# Fitting a nanobody to a DUF86 protein, swap by swap

The target is a DUF86 domain-containing protein from Alphaproteobacteria, possibly just one domain of it, and the binder is a 125-residue nanobody.

Target sequence: MPSSNPKQRYKDIIKSISDIYDDLSDMKFEDLLKDGKTFRSVVYSLQTISEAAVKLGYHAEEHASNVDWRSIRGFGNISRHDYGEVSPVIIWETVHNDLPILVTECQNIIEKLENSPNPDGSNPIKGKL

Starting nanobody: QVQLVESGGGSVQAGGSLRLSCAASGNTEFIYMMGWFRQGPGKEREGVASIRINDGKTYYTDSVKGRFTISQDNAKNTIYLQMNSLKPEDTAMYFCAGGLVNSRAAFEPSAYKYWGRGTQVTVSS

All structures and binding outcomes here are computed, not measured. Numbering runs sequentially along each chain, without an antibody scheme.

The nanobody starts with all three binding loops against a mostly helical surface. CDR1 lies over the target's Lys11, Ile14 and Ser18, and CDR2 meets its Asp22, Ser25 and Asp26. CDR3 covers the area around the target's Tyr21 and extends to its Gln107, Asn108 and Glu111. Every swap is in the binder, and each variant is built on, and compared with, the best design so far.

## 1. Phe30→Leu and Tyr32→Phe

In CDR1, Phe30 rests on the target's Lys11, Ile14 and Ile110, and Tyr32 on its Ser18. Would this variant hurt the binder's grip?

Prediction: Yes, it would weaken binding greatly. No reliable pose emerges. A smaller side chain at 30 may cover the hydrophobic patch poorly, though Tyr32's lost hydroxyl could also matter.

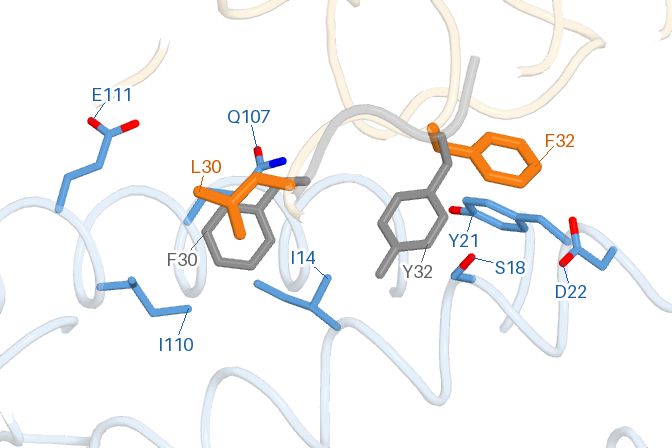
Phe30→Leu and Tyr32→Phe near the target's Ile14, Ser18 and Ile110, with old side chains gray, new ones orange and target residues blue. Dashes in these pictures mark polar contacts in a single prediction; some don't hold up in repeat predictions, and the text doesn't count them.

## 2. Arg52→Asn and Lys113→Arg

Arg52 in CDR2 forms a salt bridge with the target's Asp22. Lys113 in CDR3 lies against the target's Gln107 and hydrogen-bonds to its Asn108. Suppose both swaps were introduced. What would happen to binding?

Prediction: It would likely improve greatly, and both swaps carry forward. Asn52 only grazes Asp22, while Arg113 keeps lysine's contacts and adds a salt bridge to the target's Glu111. The binder's Ser103 also gains a hydrogen bond to the backbone of the target's Ser25. Arginine's broad charged tip may suit this polar patch, but either swap could be responsible.

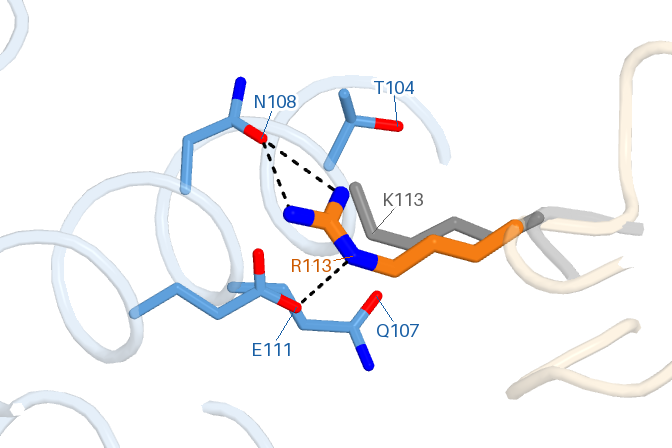
Lys113→Arg beside the target's Gln107, Asn108 and Glu111.

## 3. Asn102→Ile and Tyr114→Pro

In CDR3, Asn102 leans on the target's Tyr21, and Tyr114 hydrogen-bonds to its Glu111. True or false: these swaps would boost affinity.

Prediction: False; expected affinity falls steeply. The complex cannot be modelled with confidence. Proline cannot supply tyrosine's hydrogen bond and may distort the loop, although isoleucine could share the blame.

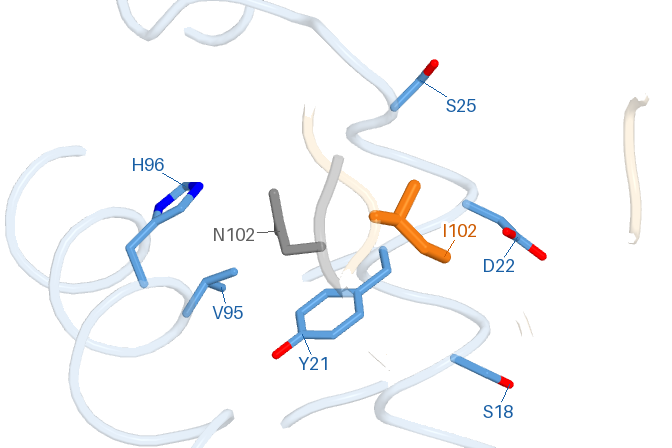
Asn102→Ile, overlaid on the earlier design's pose, near the target's Tyr21, Val95 and His96.

## 4. Phe30→Tyr and Arg113→Lys

Phe30 covers the target's Lys11, Ile14 and Ile110, while Arg113 engages its Gln107, Asn108 and Glu111. Would these swaps disrupt binding?

Prediction: Yes, modelled binding is badly disrupted. Tyr30 loses Lys11, and its backbone hydrogen-bonds to Gln107. Lys113 keeps arginine's contacts, so suspicion leans toward the added hydroxyl, which may sit awkwardly on a hydrophobic patch.

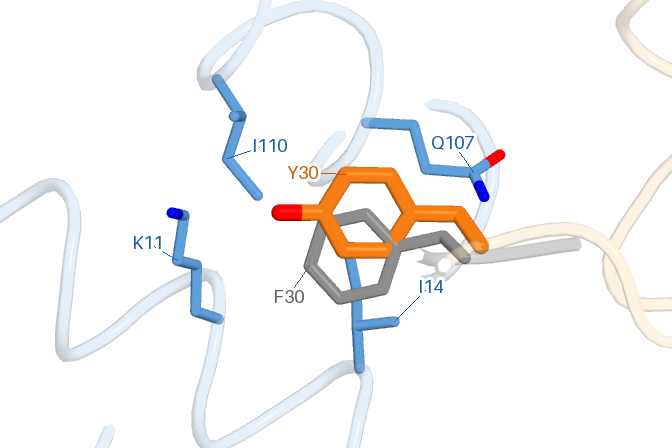
Phe30→Tyr among the target's Lys11, Ile14, Gln107 and Ile110.

## 5. Asn102→Trp and Arg113→Lys

Asn102 touches the target's Tyr21, and Arg113 holds its Gln107, Asn108 and Glu111. What would you expect these swaps to do to binding strength, if anything?

Prediction: Probably next to nothing, so the best design so far stands. Trp102 spreads across the target's Tyr21, Leu24, Trp92, Val95 and His96 and hydrogen-bonds to its Ser25 backbone, while the binder's Arg104 loses His96. Lys113 retains arginine's partners. There is evidently room at 102, but any gain may be offset elsewhere.

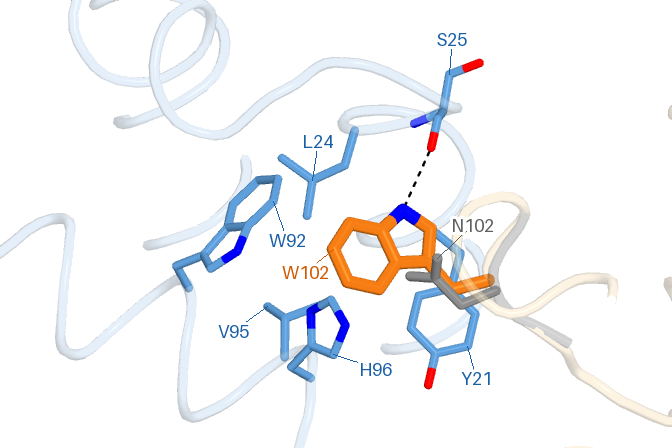
Asn102→Trp among the target's Tyr21, Leu24, Trp92 and His96.

## 6. Leu100→Phe and Arg113→Tyr

Leu100 in CDR3 nestles among the target's Ile17, Ser18, Tyr21 and Val103. Arg113 pairs with the target's Glu111. Would this variant loosen the binder's grip?

Prediction: Yes, it would weaken binding severely. The model finds no convincing arrangement. A rigid ring may crowd leucine's niche, and tyrosine cannot replace the salt bridge.

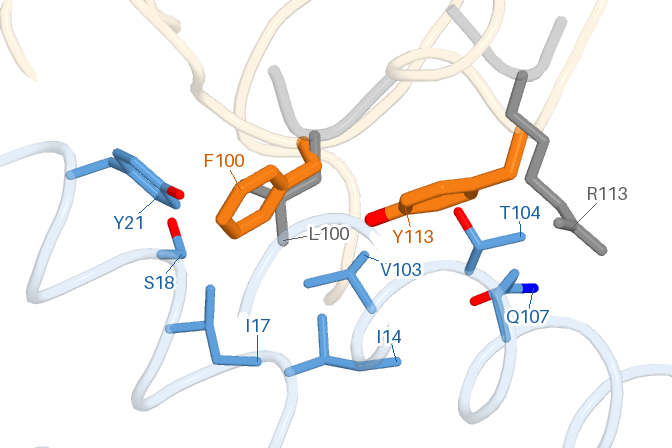
Leu100→Phe and Arg113→Tyr near the target's Ile17, Tyr21, Val103 and Gln107.

## 7. Leu100→Asp and Arg113→Ser

Again, Leu100 sits against the target's Ile17, Ser18, Tyr21 and Val103, and Arg113 reaches its Glu111. Suppose these shorter side chains went in. How would binding respond?

Prediction: It would probably weaken a great deal. The pose is again uncertain. Burying a charge among hydrophobic residues is usually costly, and serine lacks arginine's charge and reach.

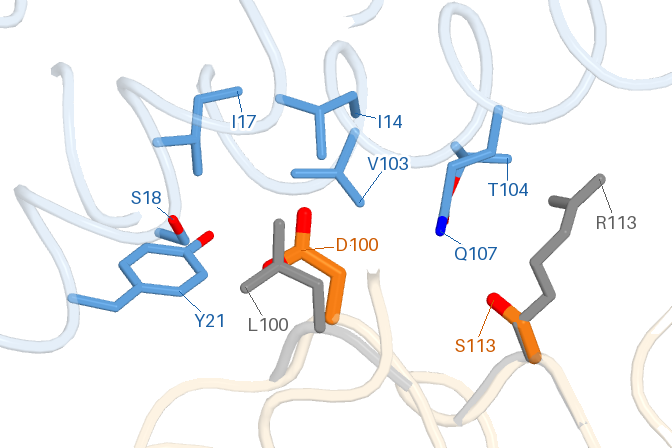
Leu100→Asp and Arg113→Ser, overlaid on the earlier design's pose, near the target's Ile17, Tyr21, Val103 and Gln107.

## 8. Tyr32→Ile and Lys57→Gly

Tyr32 touches and hydrogen-bonds to the target's Ser18. Lys57 in CDR2 hydrogen-bonds to the target's Ser25 and forms a salt bridge with its Asp26. True or false: this pair would raise affinity.

Prediction: False; computed affinity drops sharply. Ile32 settles on the target's Tyr21, and Gly57 makes no lasting contact. The binder's Glu29 and Phe30 both lose the target's Lys11, suggesting that CDR1 shifts, on top of the lost charge pair at 57.

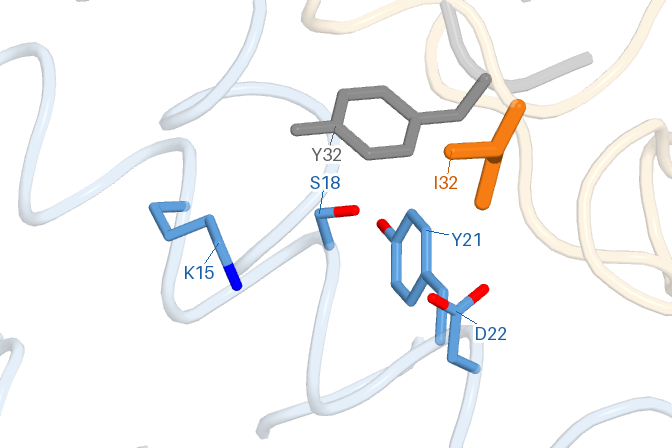
Tyr32→Ile near the target's Ser18, Tyr21 and Asp22.

## 9. Phe30→Tyr and Asn102→Leu

Phe30 lies on the target's Lys11, Ile14 and Ile110, and Asn102 on its Tyr21. Would these swaps disturb binding?

Prediction: Yes, binding is expected to suffer. Leu102 keeps Tyr21 and adds the target's His96, but Tyr30 trades Lys11 and Ile110 for the target's Lys15. The binder's Tyr32 also moves from the target's Ser18 to its Tyr21 and Asp22. A displaced CDR1 is the likelier cost.

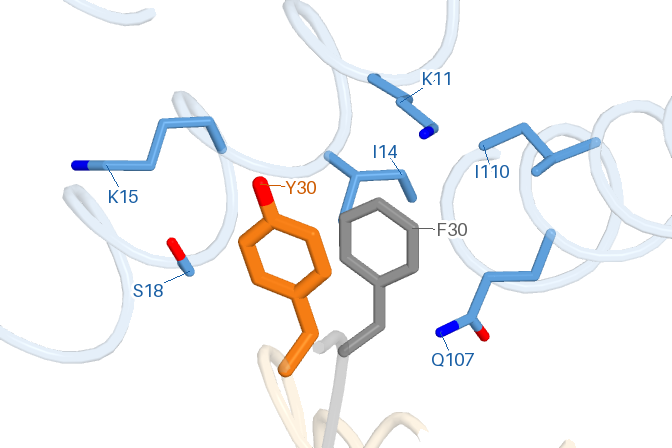
Phe30→Tyr near the target's Lys11, Ile14, Lys15 and Ile110.

## 10. Asn102→Leu and Arg104→Ser

In CDR3, Asn102 meets the target's Tyr21, and Arg104 its His96. What effect, if any, would you expect on binding strength?

Prediction: They would probably strengthen it, and both carry forward. Leu102 spans Tyr21 and His96, Ser104 just brushes His96, and the binder's Ser103 gains contact with the target's Asp26. Leucine plausibly suits these rings better than polar asparagine does, though removing arginine may also help.

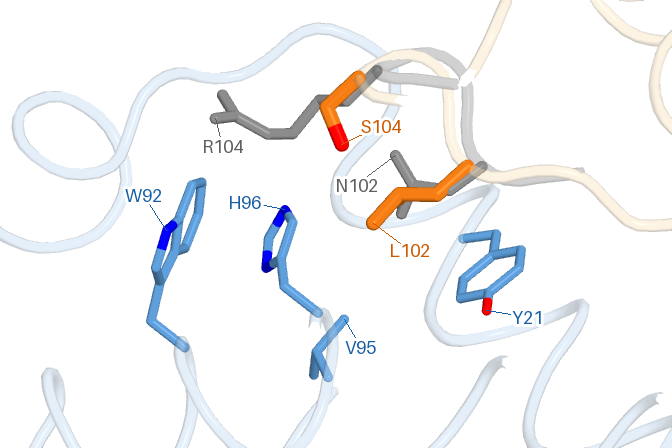
Asn102→Leu and Arg104→Ser beside the target's Tyr21, Trp92 and His96.

## 11. Tyr59→Leu and Arg113→Lys

Tyr59 in CDR2 skims the target's Asp26, while Arg113 holds its Gln107, Asn108 and Glu111. Would this variant hurt the binder's hold?

Prediction: Yes, it would weaken binding considerably. Leu59 has no stable partner, and Lys113 misses the Glu111 salt bridge. Lysine does make that bridge in other variants, so it may simply be less dependable than arginine.

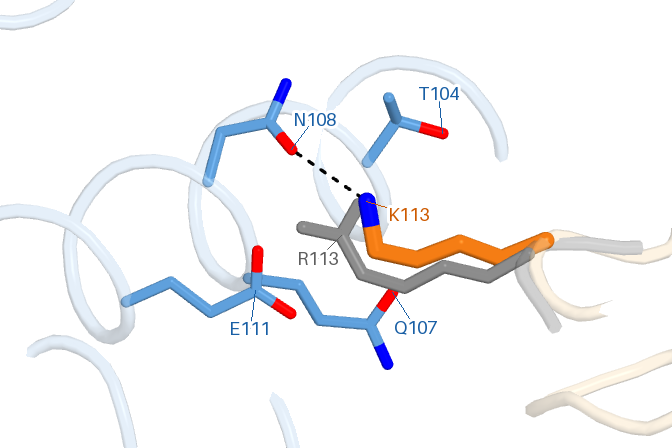
Arg113→Lys beside the target's Gln107, Asn108 and Glu111.

## 12. Glu29→Asp and Lys57→Glu

Glu29 in CDR1 forms a salt bridge with the target's Lys11, and Lys57 with its Asp26. Suppose both were swapped. What would become of binding?

Prediction: It would probably weaken drastically. Asp29 loses Lys11, perhaps because it is too short. Glu57 places a negative charge near Asp26, likely turning attraction into repulsion.

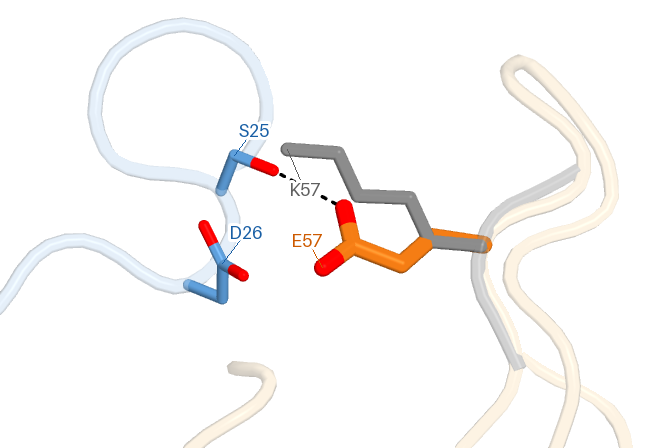
Lys57→Glu beside the target's Ser25 and Asp26.

## 13. Asp55→Asn and Arg113→Lys

Asp55 in CDR2 lightly touches the target's Ser25, and Arg113 engages its Gln107, Asn108 and Glu111. True or false: these swaps would boost affinity.

Prediction: False; modelled affinity goes down. Asn55 has no steady partner, but Lys113 keeps arginine's contacts, and new hydrogen bonds appear elsewhere. The contacts do not explain the decline.

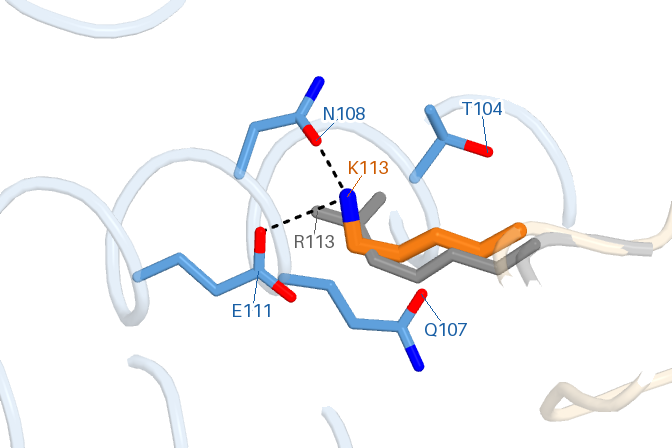
Arg113→Lys with the target's Thr104, Gln107, Asn108 and Glu111.

## 14. Phe30→Ile and Ser103→Arg

Phe30 covers the target's Lys11, Ile14 and Ile110. Ser103 in CDR3 hydrogen-bonds to the target's Ser25 backbone and touches its Asp26. Would these swaps disrupt binding?

Prediction: Yes, computed binding weakens. Ile30 makes no lasting contact, Arg103 only grazes Ser25, and the binder's Glu29 loses Lys11. Isoleucine may lack the ring's reach, while arginine may be too bulky for serine's place.

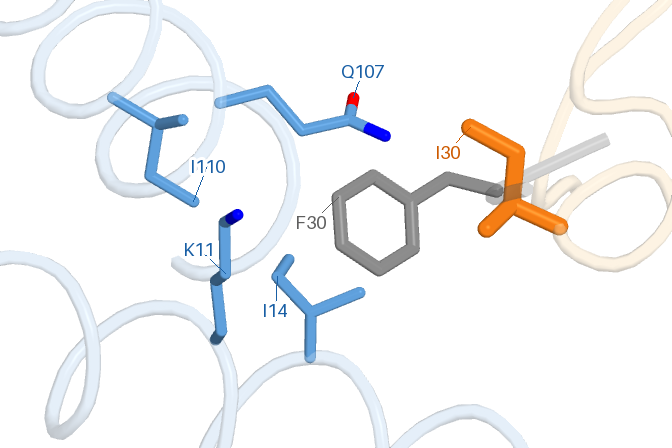
Phe30→Ile near the target's Lys11, Ile14 and Ile110.

## 15. Phe30→Tyr and Tyr114→Phe

Phe30 rests on the target's Lys11, Ile14 and Ile110, while Tyr114 now only brushes its Gln107 and Glu111. What would you expect these swaps to do to binding?

Prediction: Probably weaken it greatly. Tyr30 retains only Ile14, and Phe114 has no regular contact. Tyrosine at 30 has lost Lys11 each time, suggesting a poor fit, though the missing hydroxyl at 114 may contribute.

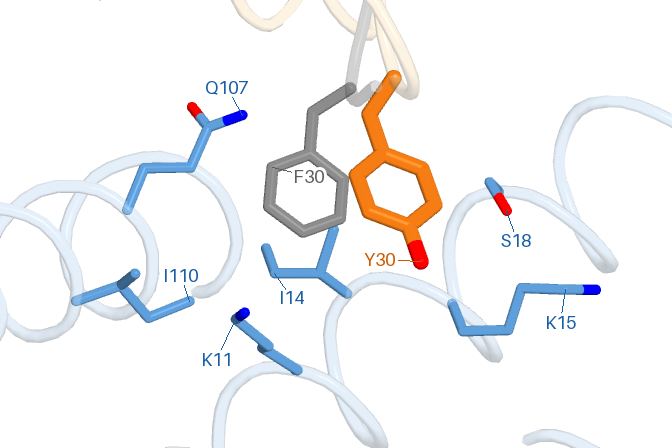
Phe30→Tyr among the target's Lys11, Ile14 and Ile110.

## 16. Tyr32→Asp and Tyr59→Val

By now Tyr32 has no steady target contact, and Tyr59 only skims the target's Asp26. Would this variant hurt the binder's grip?

Prediction: No, binding should hold about steady, and the best design so far stays. Asp32 grazes the target's Tyr21, and Val59 has no stable partner. Both tyrosines may be peripheral here. Still, the binder's Glu29 and Phe30 lose the target's Lys11, and Leu100 loses its Ile17, so the contacts do not fully explain the tolerance.

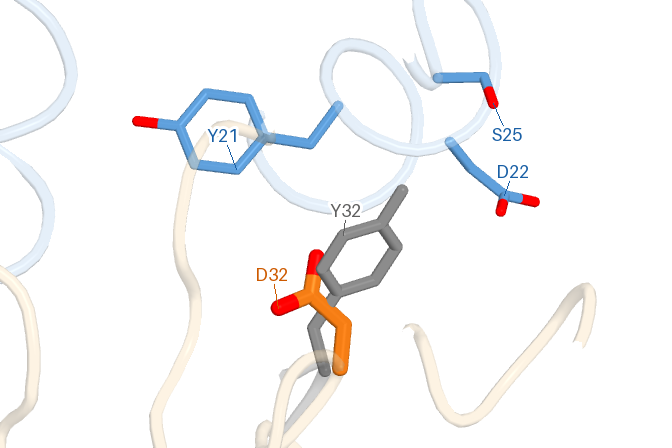
Tyr32→Asp near the target's Tyr21, Asp22 and Ser25.

## 17. Tyr32→Ile and Arg113→Ser

Tyr32 lacks a steady partner, while Arg113 holds the target's Gln107, Asn108 and Glu111. Suppose these swaps were made. What would happen to binding?

Prediction: It would probably weaken sharply. Ser113 hydrogen-bonds to Gln107 but loses Asn108 and Glu111, a likely cost of its short, neutral side chain. Ile32 brushes the target's Ser18 and Asp22, and CDR1 again lets go of the target's Lys11.

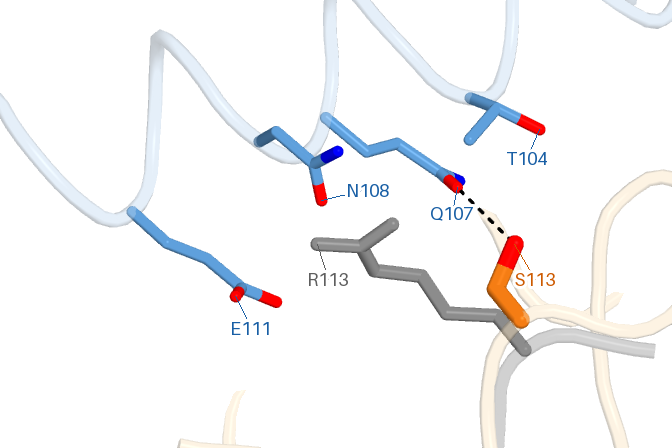
Arg113→Ser beside the target's Gln107, Asn108 and Glu111.

## 18. Leu102→Val and Tyr114→Asn

Leu102 spans the target's Tyr21 and His96, and Tyr114 lightly touches its Gln107 and Glu111. True or false: this pair would raise affinity.

Prediction: False; expected affinity goes down. Val102 keeps Tyr21 but seems too short for His96. Asn114 makes no lasting contact, so either swap may contribute.

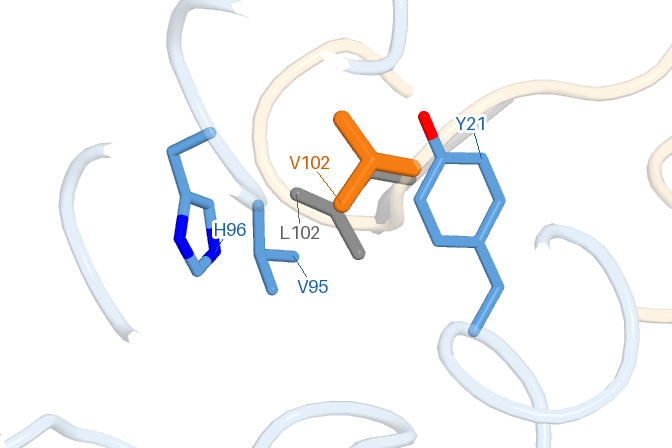
Leu102→Val near the target's Tyr21, Val95 and His96.

## What this target wants

The best design overall is variant 10, carrying Arg52→Asn, Lys113→Arg, Asn102→Leu and Arg104→Ser. It is predicted to bind far better than the start, with a confidently modelled interface.

Final nanobody: QVQLVESGGGSVQAGGSLRLSCAASGNTEFIYMMGWFRQGPGKEREGVASININDGKTYYTDSVKGRFTISQDNAKNTIYLQMNSLKPEDTAMYFCAGGLVLSSAAFEPSAYRYWGRGTQVTVSS

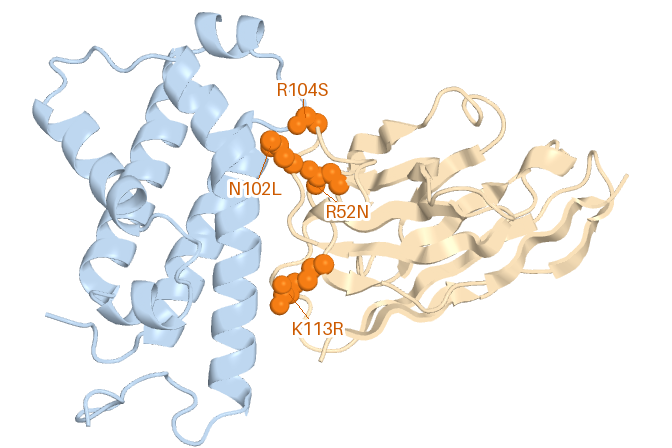
The whole final complex, with the target pale blue, the binder pale orange and side chains that differ from the start as orange spheres.

Because the swaps came in pairs, individual preferences are inferences. The predictions favor well-fitted hydrophobic side chains at the heart of the interface: Phe30 over the target's Ile14 and Ile110, Leu100 among its Ile17, Tyr21 and Val103, and Leu102 across its Tyr21 and His96.

Around these, they favor long side chains of complementary charge: Glu29 for the target's Lys11, Lys57 for its Asp26, and Arg113 for its Glu111 and nearby amides. The binder's small, polar Asn54 and Ser103 hydrogen-bond to the target's Asp22 and Ser25 backbone, respectively.

The predictions argue against tyrosine or smaller side chains at binder position 30, a ring or negative charge at 100, an acid at 57, and an uncharged residue at 113. Replacing Tyr114 also accompanies weaker modelled binding each time, despite its light contact in the final design.